# Reading a nanobody interface with a DUF1330 protein

The target is a DUF1330 domain-containing protein: MPAYVISEVEILDDARADIYRTRASASIEKYGGRYIVRAAPVELIEGQRNGKRRFVIVEFPSMARAREWYGSLEYAEALKVRDGALARTLTFVEGAG

The starting nanobody, numbered sequentially along its chain: QVQLVESGGGVVQPGRSLRLSCAASGFTSNIRLMGWYRQAPGKQRELVASISILFGVTNYADSVKGRFTISRDNSKNTMYLQMNSLKPEDTAVYYCATFDLKSPGLDGFDHWGQGTQVTVSS

The two are predicted to dock like this:
């Protein structure tokens, strides 16, 4: 069963966010992740949400692999530059297949 | 402040086992990983094993895979390194360390214990 790592993200500093994204994307690729939504503009059809936030969704082969990525040294190096670069909510959701 | 105290080092013959312990206190929510580093005389410090705080995901240096096992007892804030099939090249000072997102740290790890000596000799 694939796993979906879902981030709702607001960029706070463009230059620092670029550094974060470079390190984060390298770590995701190393652990078998694939971007399926990469901060594309969000169209709100119904309800309420923070309009400054975009979605980043990464598919991993399994929940175990997503957890390996999240706990990796490679991703931890990206996290060191995240504060001040962006704010987010991060959730892991198991896919139906 | 984070404080780390290692124990369990000693002198052993090749092929024997040791279990290292790291007692930790002063943890903050910014600590992402705990790990063991080692430094042999004349060599640079190397990461031996790490374990993530949230999911308990482990990672190992190639030189110790299959022989060493890292674990953590969350209830006691204690990390362990079970070292089996010890070899003379495992001789080093072993350091417990934590990876803190708010500190620059050596190789990403920021808080260090004093170290415990492991000597493997015939």
């Amino acid at each position: 069963m694939p796993a979906y790592v879902i981030s709702e993200v607001e960029i706070l500093d463009d230059a620092r966010a670029d550094i974060y994204r470079t390190r984060a994307s390298a770590s995701i690729e190393k652990y078998g992740g694939r971007y399926i939504v990469r901060a594309a503009p969000v169209e709100l059809i119904e309800g309420q949400r923070n309009g400054k936030r975009r979605f980043v969704i990464v598919e991993f082969p399994s929940m175990a692999r997503a957890r390996e990525w999240y706990g990796s040294l490679e991703y931890a190096e990206a996290l060191k530059v995240r504060d001040g670069a962006l704010a987010r909510t991060l959730t892991f959701v198991e896919g139906a297949g | 402040q984070v404080q780390l105290v290692e124990s369990g080092g000693g002198v052993v013959q090749p092929g024997r086992s040791l279990r290292l312990s790291c007692a930790a206190s002063g943890f903050t929510s910014n600590i992402r990983l705990m790990g063991w580093y080692r430094q042999a005389p004349g060599k640079q410090r190397e990461l031996v094993a790490s374990i993530s705080i949230l999911f308990g995901v482990t990672n190992y240096a190639d030189s110790v895979k299959g022989r060493f096992t890292i674990s953590r007892d969350n209830s006691k804030n204690t990390m362990y390194l079970q070292m089996n099939s010890l070899k003379p090249e495992d001789t080093a000072v072993y350091y417990c360390a934590t990876f803190d997102l708010k500190s620059p740290g050596l190789d990403g790890f920021d808080h260090w214990g004093q170290g415990t000596q492991v000597t493997v000799s015939s």

All structures and binding outcomes here come from computation, not measurement.

## Across the three binding loops

Problem: What does Phe99→Tyr do in the nanobody's CDR3?

Solution: Predicted binding is about the same, so Phe99 stays. Both rings rest against target Leu73, Ala76 and Lys80. Tyrosine trades packing on target Glu77 for hydrogen bonds, which may only repay the cost of removing water from its hydroxyl.

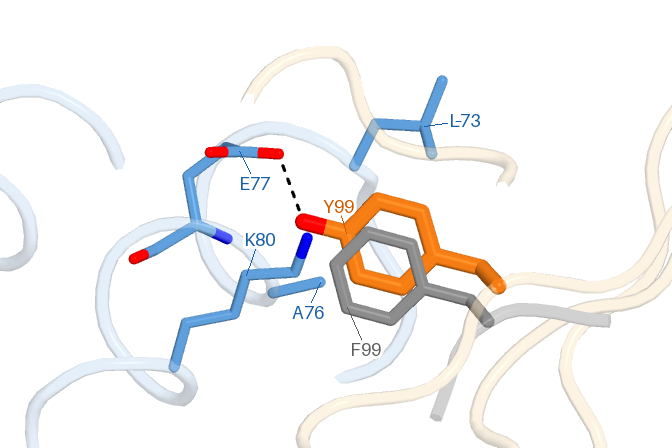
Phe99→Tyr, old side chain gray and new orange, with target Leu73, Ala76, Glu77 and Lys80 in blue. Each close-up shows one of several predicted models, with close polar atoms joined by dashes; the text goes by what most predictions agree on, which may be fewer bonds.

Problem: How does Phe55→Arg fare in CDR2?

Solution: The candidate is predicted to bind far more weakly. Phenylalanine lies against target Arg67 and Tyr70, so arginine plausibly brings like charges together, though it yields no reliable pose.

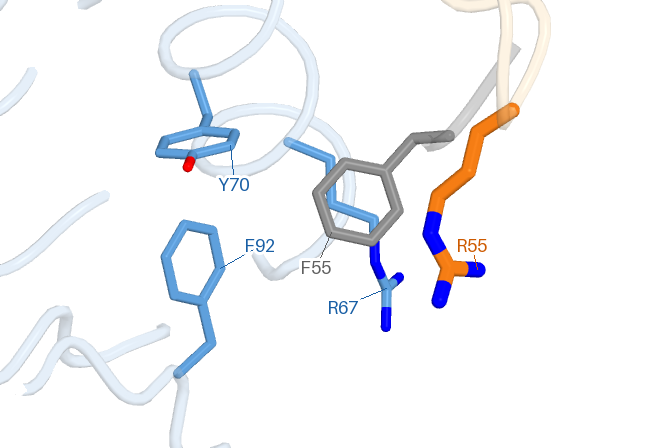
Phe55→Arg with target Arg67, Tyr70 and Phe92.

Problem: And Val57→Pro, in the same loop?

Solution: It ties by the score, and valine remains. Valine touches target Arg67 and Glu68, while the similarly compact proline touches Glu68 and Gly71. New polar contacts elsewhere bring no net benefit.

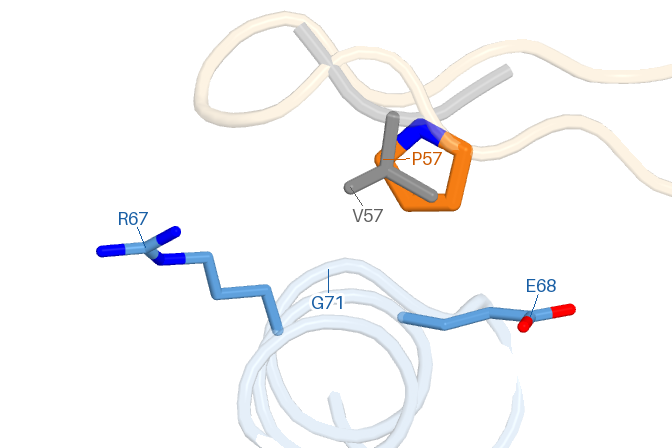
Val57→Pro with target Arg67, Glu68 and Gly71.

Problem: What follows from one change per loop: Arg32→Thr, Phe55→Tyr and Asp107→Tyr?

Solution: Predicted binding is weaker. The candidate replaces two partners of target Tyr70, the hydrogen-bonding Arg32 and the hydrophobic Phe55, plus an aspartate that grazes target Glu77. Its pose is uncertain, and no single change can be blamed.

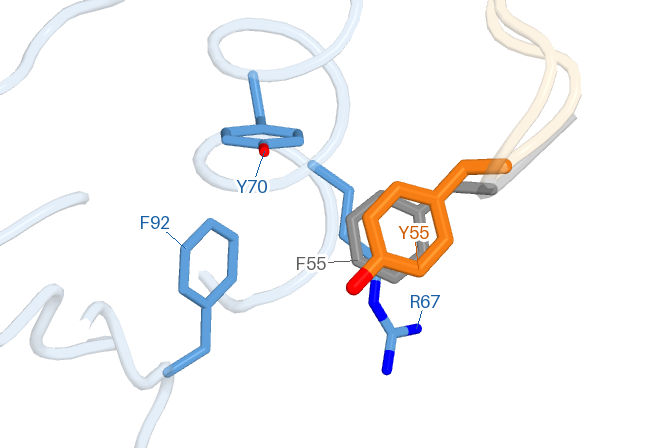
Phe55→Tyr with target Arg67, Tyr70 and Phe92.

Problem: How about Leu33→Gly, Ser52→Glu and Pro104→Leu, again one per loop?

Solution: This set is far inferior by the score, with no dependable pose. Glycine removes the side chain that meets target Leu73, and glutamate may crowd target Gly71, where serine fits. Pro104 has no lasting contact but could shape CDR3.

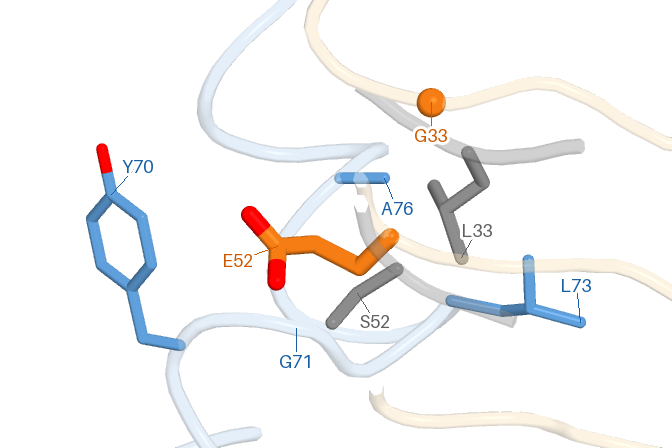
Ser52→Glu and Leu33→Gly with target Tyr70, Gly71, Leu73 and Ala76.

Problem: Within CDR3, what do Phe99→Gln, Pro104→Gln and Gly108→Tyr do together?

Solution: Much weaker binding is predicted. The ring spanning target Leu73, Ala76, Glu77 and Lys80 is gone, along with a proline and a glycine that may set the loop's path. The new pose is too uncertain to interpret.

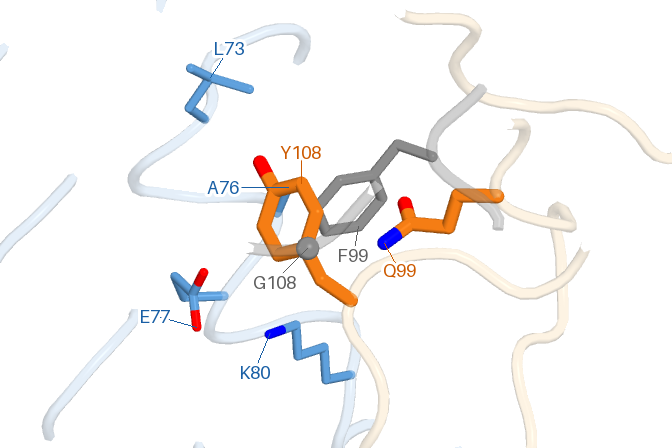
Gly108→Tyr and Phe99→Gln with target Leu73, Ala76, Glu77 and Lys80.

Problem: What does a positive charge, Gly105→Lys, do in CDR3?

Solution: Little changes by the score, and the working design keeps glycine. Where glycine brushes target Lys80, lysine hydrogen-bonds to it through the backbone, leaving the added charge without an evident partner.

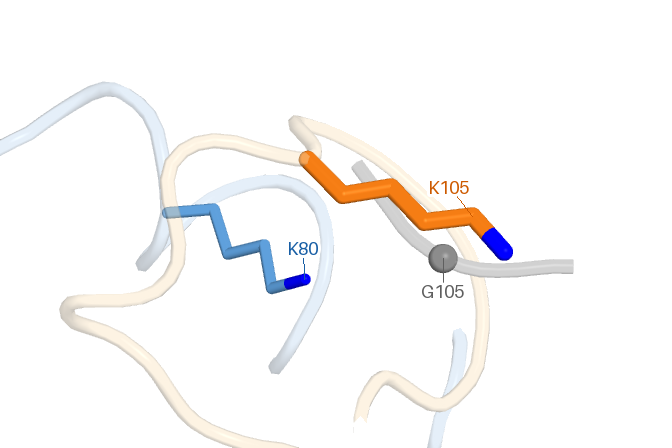
Gly105→Lys with target Lys80, the old binder overlaid on the new pose.

Problem: Where does Phe99→Leu rank?

Solution: It is roughly level by the score and is not adopted. Leucine holds target Ala76 and Lys80 but lets go of Leu73 and Glu77, suggesting that a smaller hydrophobic side chain suffices.

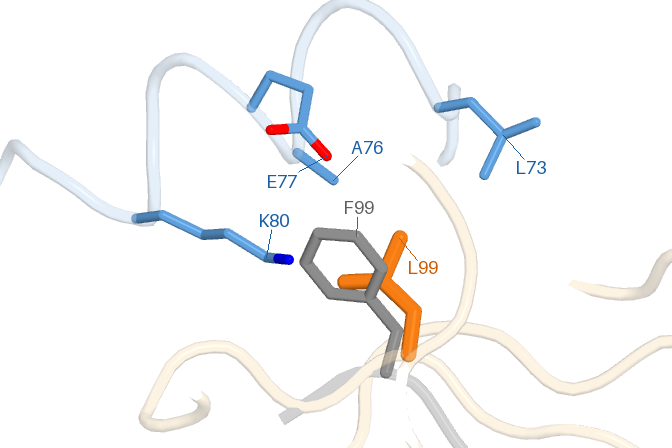
Phe99→Leu with target Leu73, Ala76, Glu77 and Lys80.

Problem: What happens with Ser52→His and Phe55→Trp in CDR2, plus Leu101→Trp in CDR3?

Solution: The nanobody is predicted to bind much more weakly. The original residues sit against target Gly71, the Arg67–Tyr70 pair and Leu79, respectively. Every replacement is larger, so crowding is plausible, but no trustworthy pose confirms it.

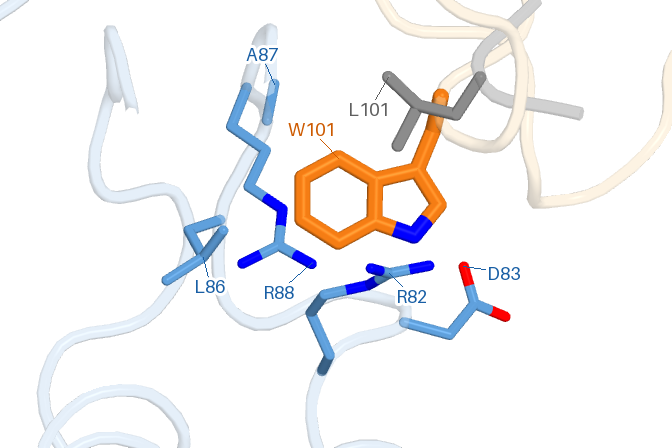
Leu101→Trp with target Arg82, Asp83 and Leu86, the old binder overlaid on the new pose.

## CDR1 and the target's helices

Problem: What comes of Arg32→Leu?

Solution: Predicted binding holds steady, and arginine stays. Arginine leans on target Tyr70 and hydrogen-bonds to it, whereas leucine settles against target Ala76 and Leu79. Hydrophobic contact apparently compensates for the lost bonds.

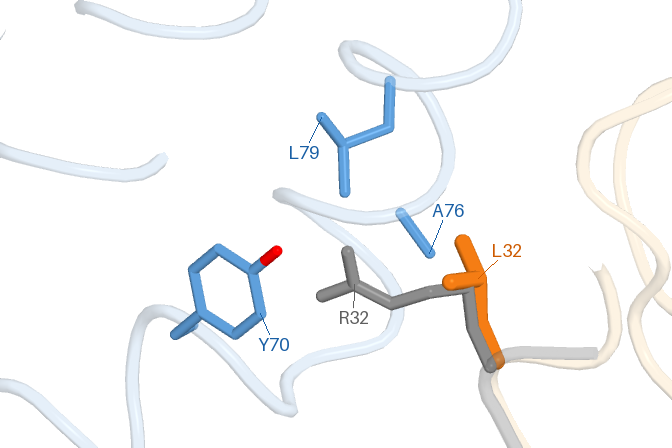
Arg32→Leu with target Tyr70, Ala76 and Leu79.

Problem: And next door, Leu33→Gln?

Solution: The candidate is inferior by the score. Leucine makes a nonpolar contact with target Leu73, which a polar amide probably suits less well, although glutamine cannot be placed with confidence.

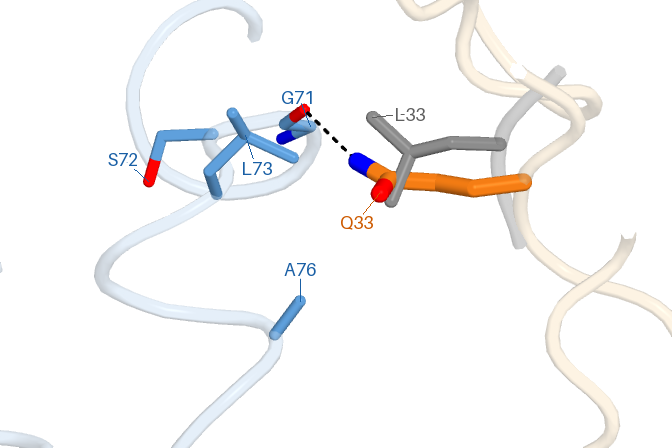
Leu33→Gln with target Gly71, Ser72, Leu73 and Ala76.

## The middle of CDR3

Problem: What is the effect of Asp107→Thr?

Solution: Predicted binding is stronger, and this becomes the working design. Aspartate scarcely reaches target Glu77, while threonine hydrogen-bonds to it, probably also relieving repulsion between two acids. The binder's backbone gains hydrogen bonds from Asp100 to target Lys80 and from Leu106 to target Arg23.

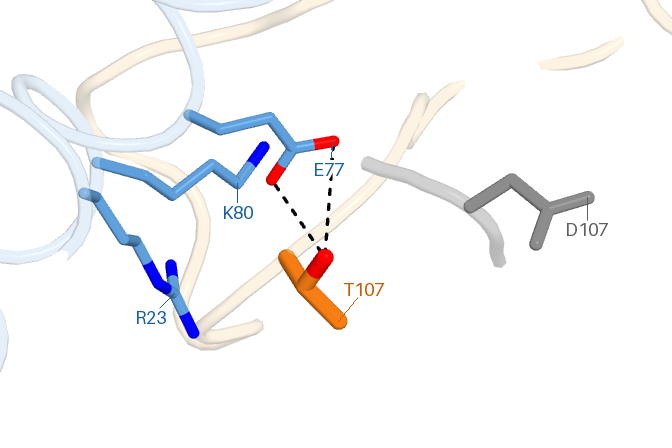
Asp107→Thr with target Arg23, Glu77 and Lys80, the old binder overlaid on the new pose.

Problem: From there, how does Thr107→Trp compare?

Solution: It is predicted to bind more weakly. Tryptophan lies against target Arg23 and Glu77 but gives up threonine's hydrogen bond. This charged patch seems to prefer a small, neutral, polar partner.

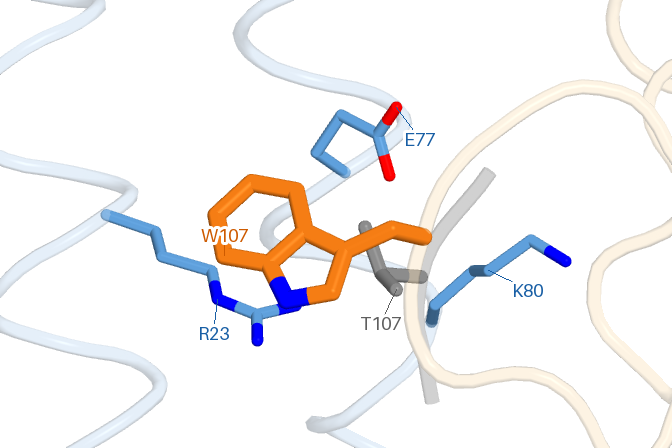
Thr107→Trp with target Arg23, Glu77 and Lys80.

Problem: With Thr107 in place, what does Gly105→Lys do?

Solution: This time it is superior by the score and is carried forward. Both residues only skim target Lys80 in this comparison, so the contacts do not explain the gain. The change's value appears to depend on the rest of the loop.

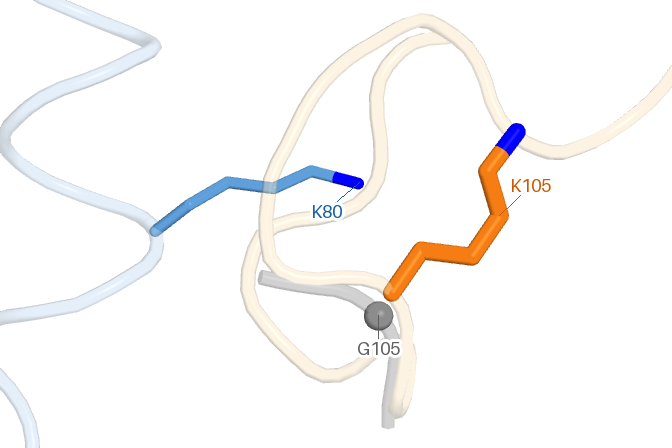
Gly105→Lys with target Lys80.

Problem: What about Gly108→Tyr on its own?

Solution: Predicted binding is far weaker. Glycine's backbone hydrogen bonds to target Glu77 and Lys80 give way to simple packing against Glu77, and binder Leu54, Val57 and Phe99 each lose contacts. A bulky side chain likely prevents the loop's close approach.

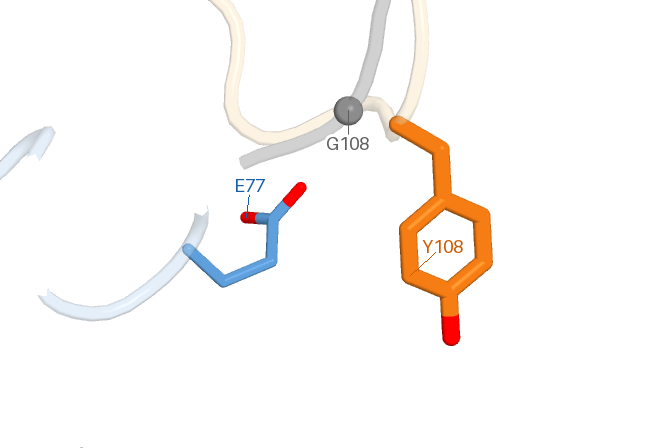
Gly108→Tyr with target Glu77.

## The CDR1–CDR2 face and the flanks of CDR3

Problem: How do Arg32→Trp, Phe55→Leu and Val57→Tyr fare together?

Solution: The candidate is predicted to bind more tightly, and all three enter the working design. Tryptophan loses arginine's hydrogen bond but covers target Ala76 as well as Tyr70 and Leu79. Leu55 retains target Tyr70 while releasing Arg67, and Tyr57 reaches both. This comparison alone cannot divide the credit.

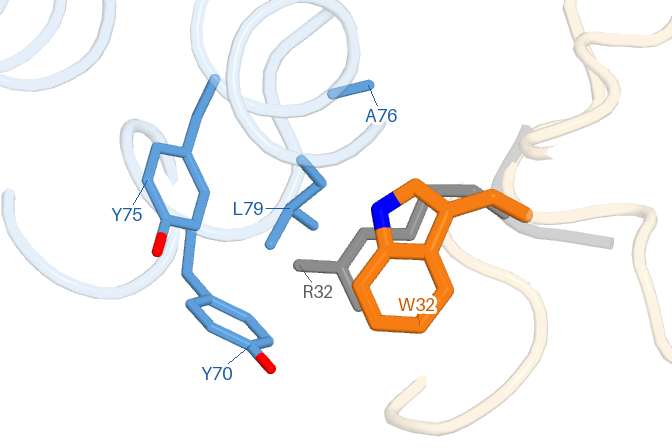
Arg32→Trp with target Tyr70, Tyr75, Ala76 and Leu79.

Problem: What results from Leu101→Val, Phe109→Val and Asp110→Tyr in CDR3?

Solution: By the score, the trio is far inferior. It shrinks the side chains touching target Leu79 and Leu73 and removes a salt bridge to target Lys80. Any of these could matter, and no reliable pose emerges.

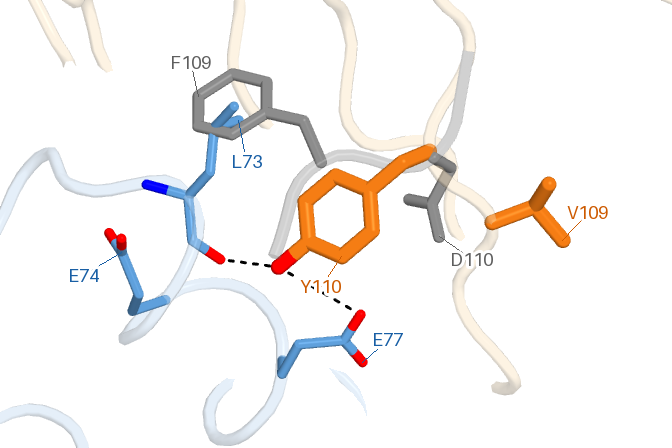
Asp110→Tyr and Phe109→Val with target Leu73, Glu74 and Glu77, the old binder overlaid on the new pose.

Problem: What if CDR2 takes back its valine, Tyr57→Val?

Solution: Weaker binding is predicted, so tyrosine contributes in this setting. Valine touches target Glu68 and Gly71 instead of Arg67 and Tyr70, and binder Asn59 loses its hydrogen bonds to the target's backbone. The ring may both extend the contact and help position Asn59.

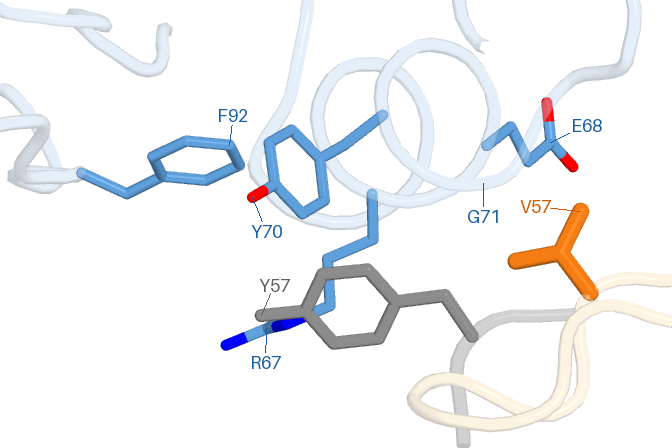
Tyr57→Val with target Arg67, Glu68, Tyr70 and Gly71.

Problem: How does Trp32→Ile compare in CDR1?

Solution: It is predicted to bind far more weakly. Isoleucine keeps target Ala76 and Leu79 but misses Tyr70, and binder Leu33 and Asp100 also lose contacts. Leucine's earlier tie with arginine shows that Tyr70 contact here is not always needed, so tryptophan's breadth, with this altered CDR2, is the likelier advantage.

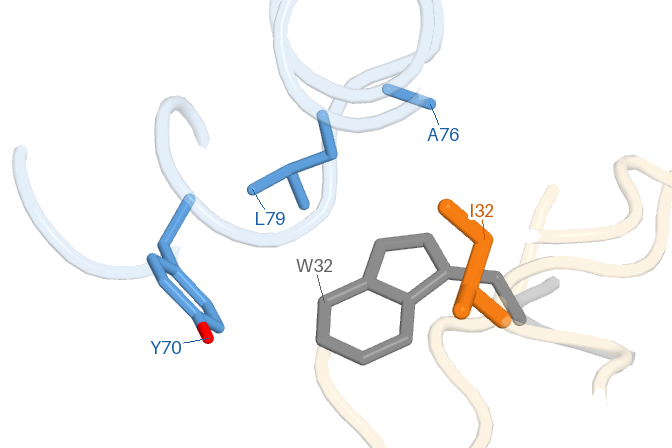
Trp32→Ile with target Tyr70, Ala76 and Leu79.

## The whole interface

The best design carries Arg32→Trp, Phe55→Leu, Val57→Tyr, Gly105→Lys and Asp107→Thr. Its interface is modelled with confidence, and its predicted binding is far stronger than the starting nanobody's.

Its sequence: QVQLVESGGGVVQPGRSLRLSCAASGFTSNIWLMGWYRQAPGKQRELVASISILLGYTNYADSVKGRFTISRDNSKNTMYLQMNSLKPEDTAVYYCATFDLKSPKLTGFDHWGQGTQVTVSS

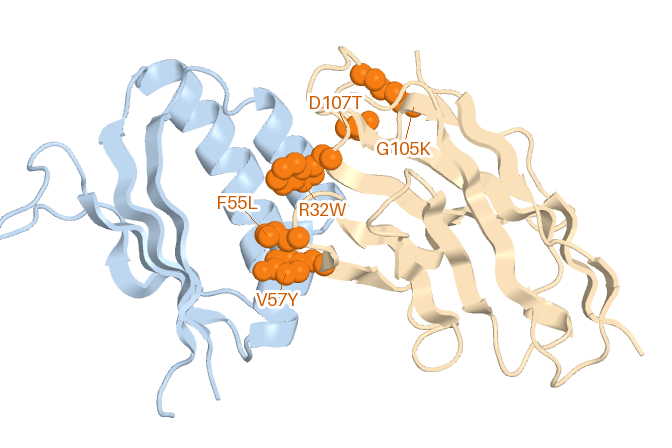
The final complex, target pale blue and binder pale orange, with side chains that differ from the start as orange spheres.

The predictions favor large aromatic side chains around target Tyr70. Binder Trp32 extends from there to target Ala76 and Leu79, and binder Tyr57 to target Arg67. Hydrophobic residues suit binder positions 33 and 55, while position 99 accepts phenylalanine, tyrosine or leucine.

Near target Glu77, they favor a small, neutral threonine at binder position 107 and a glycine at 108. Binder Lys105 helps once Thr107 is present, and its backbone bonds to target Lys80 in the final model. Binder Leu101 and Phe109 cover target Leu79 and Leu73, and binder Lys102 and Asp110 form salt bridges with target Asp83 and Lys80, though none of these binder residues is tested alone.

The predictions argue against arginine at binder position 55, glutamine at 33, bulky rings at 107 or 108, and trading Trp32 or Tyr57 for smaller branched side chains.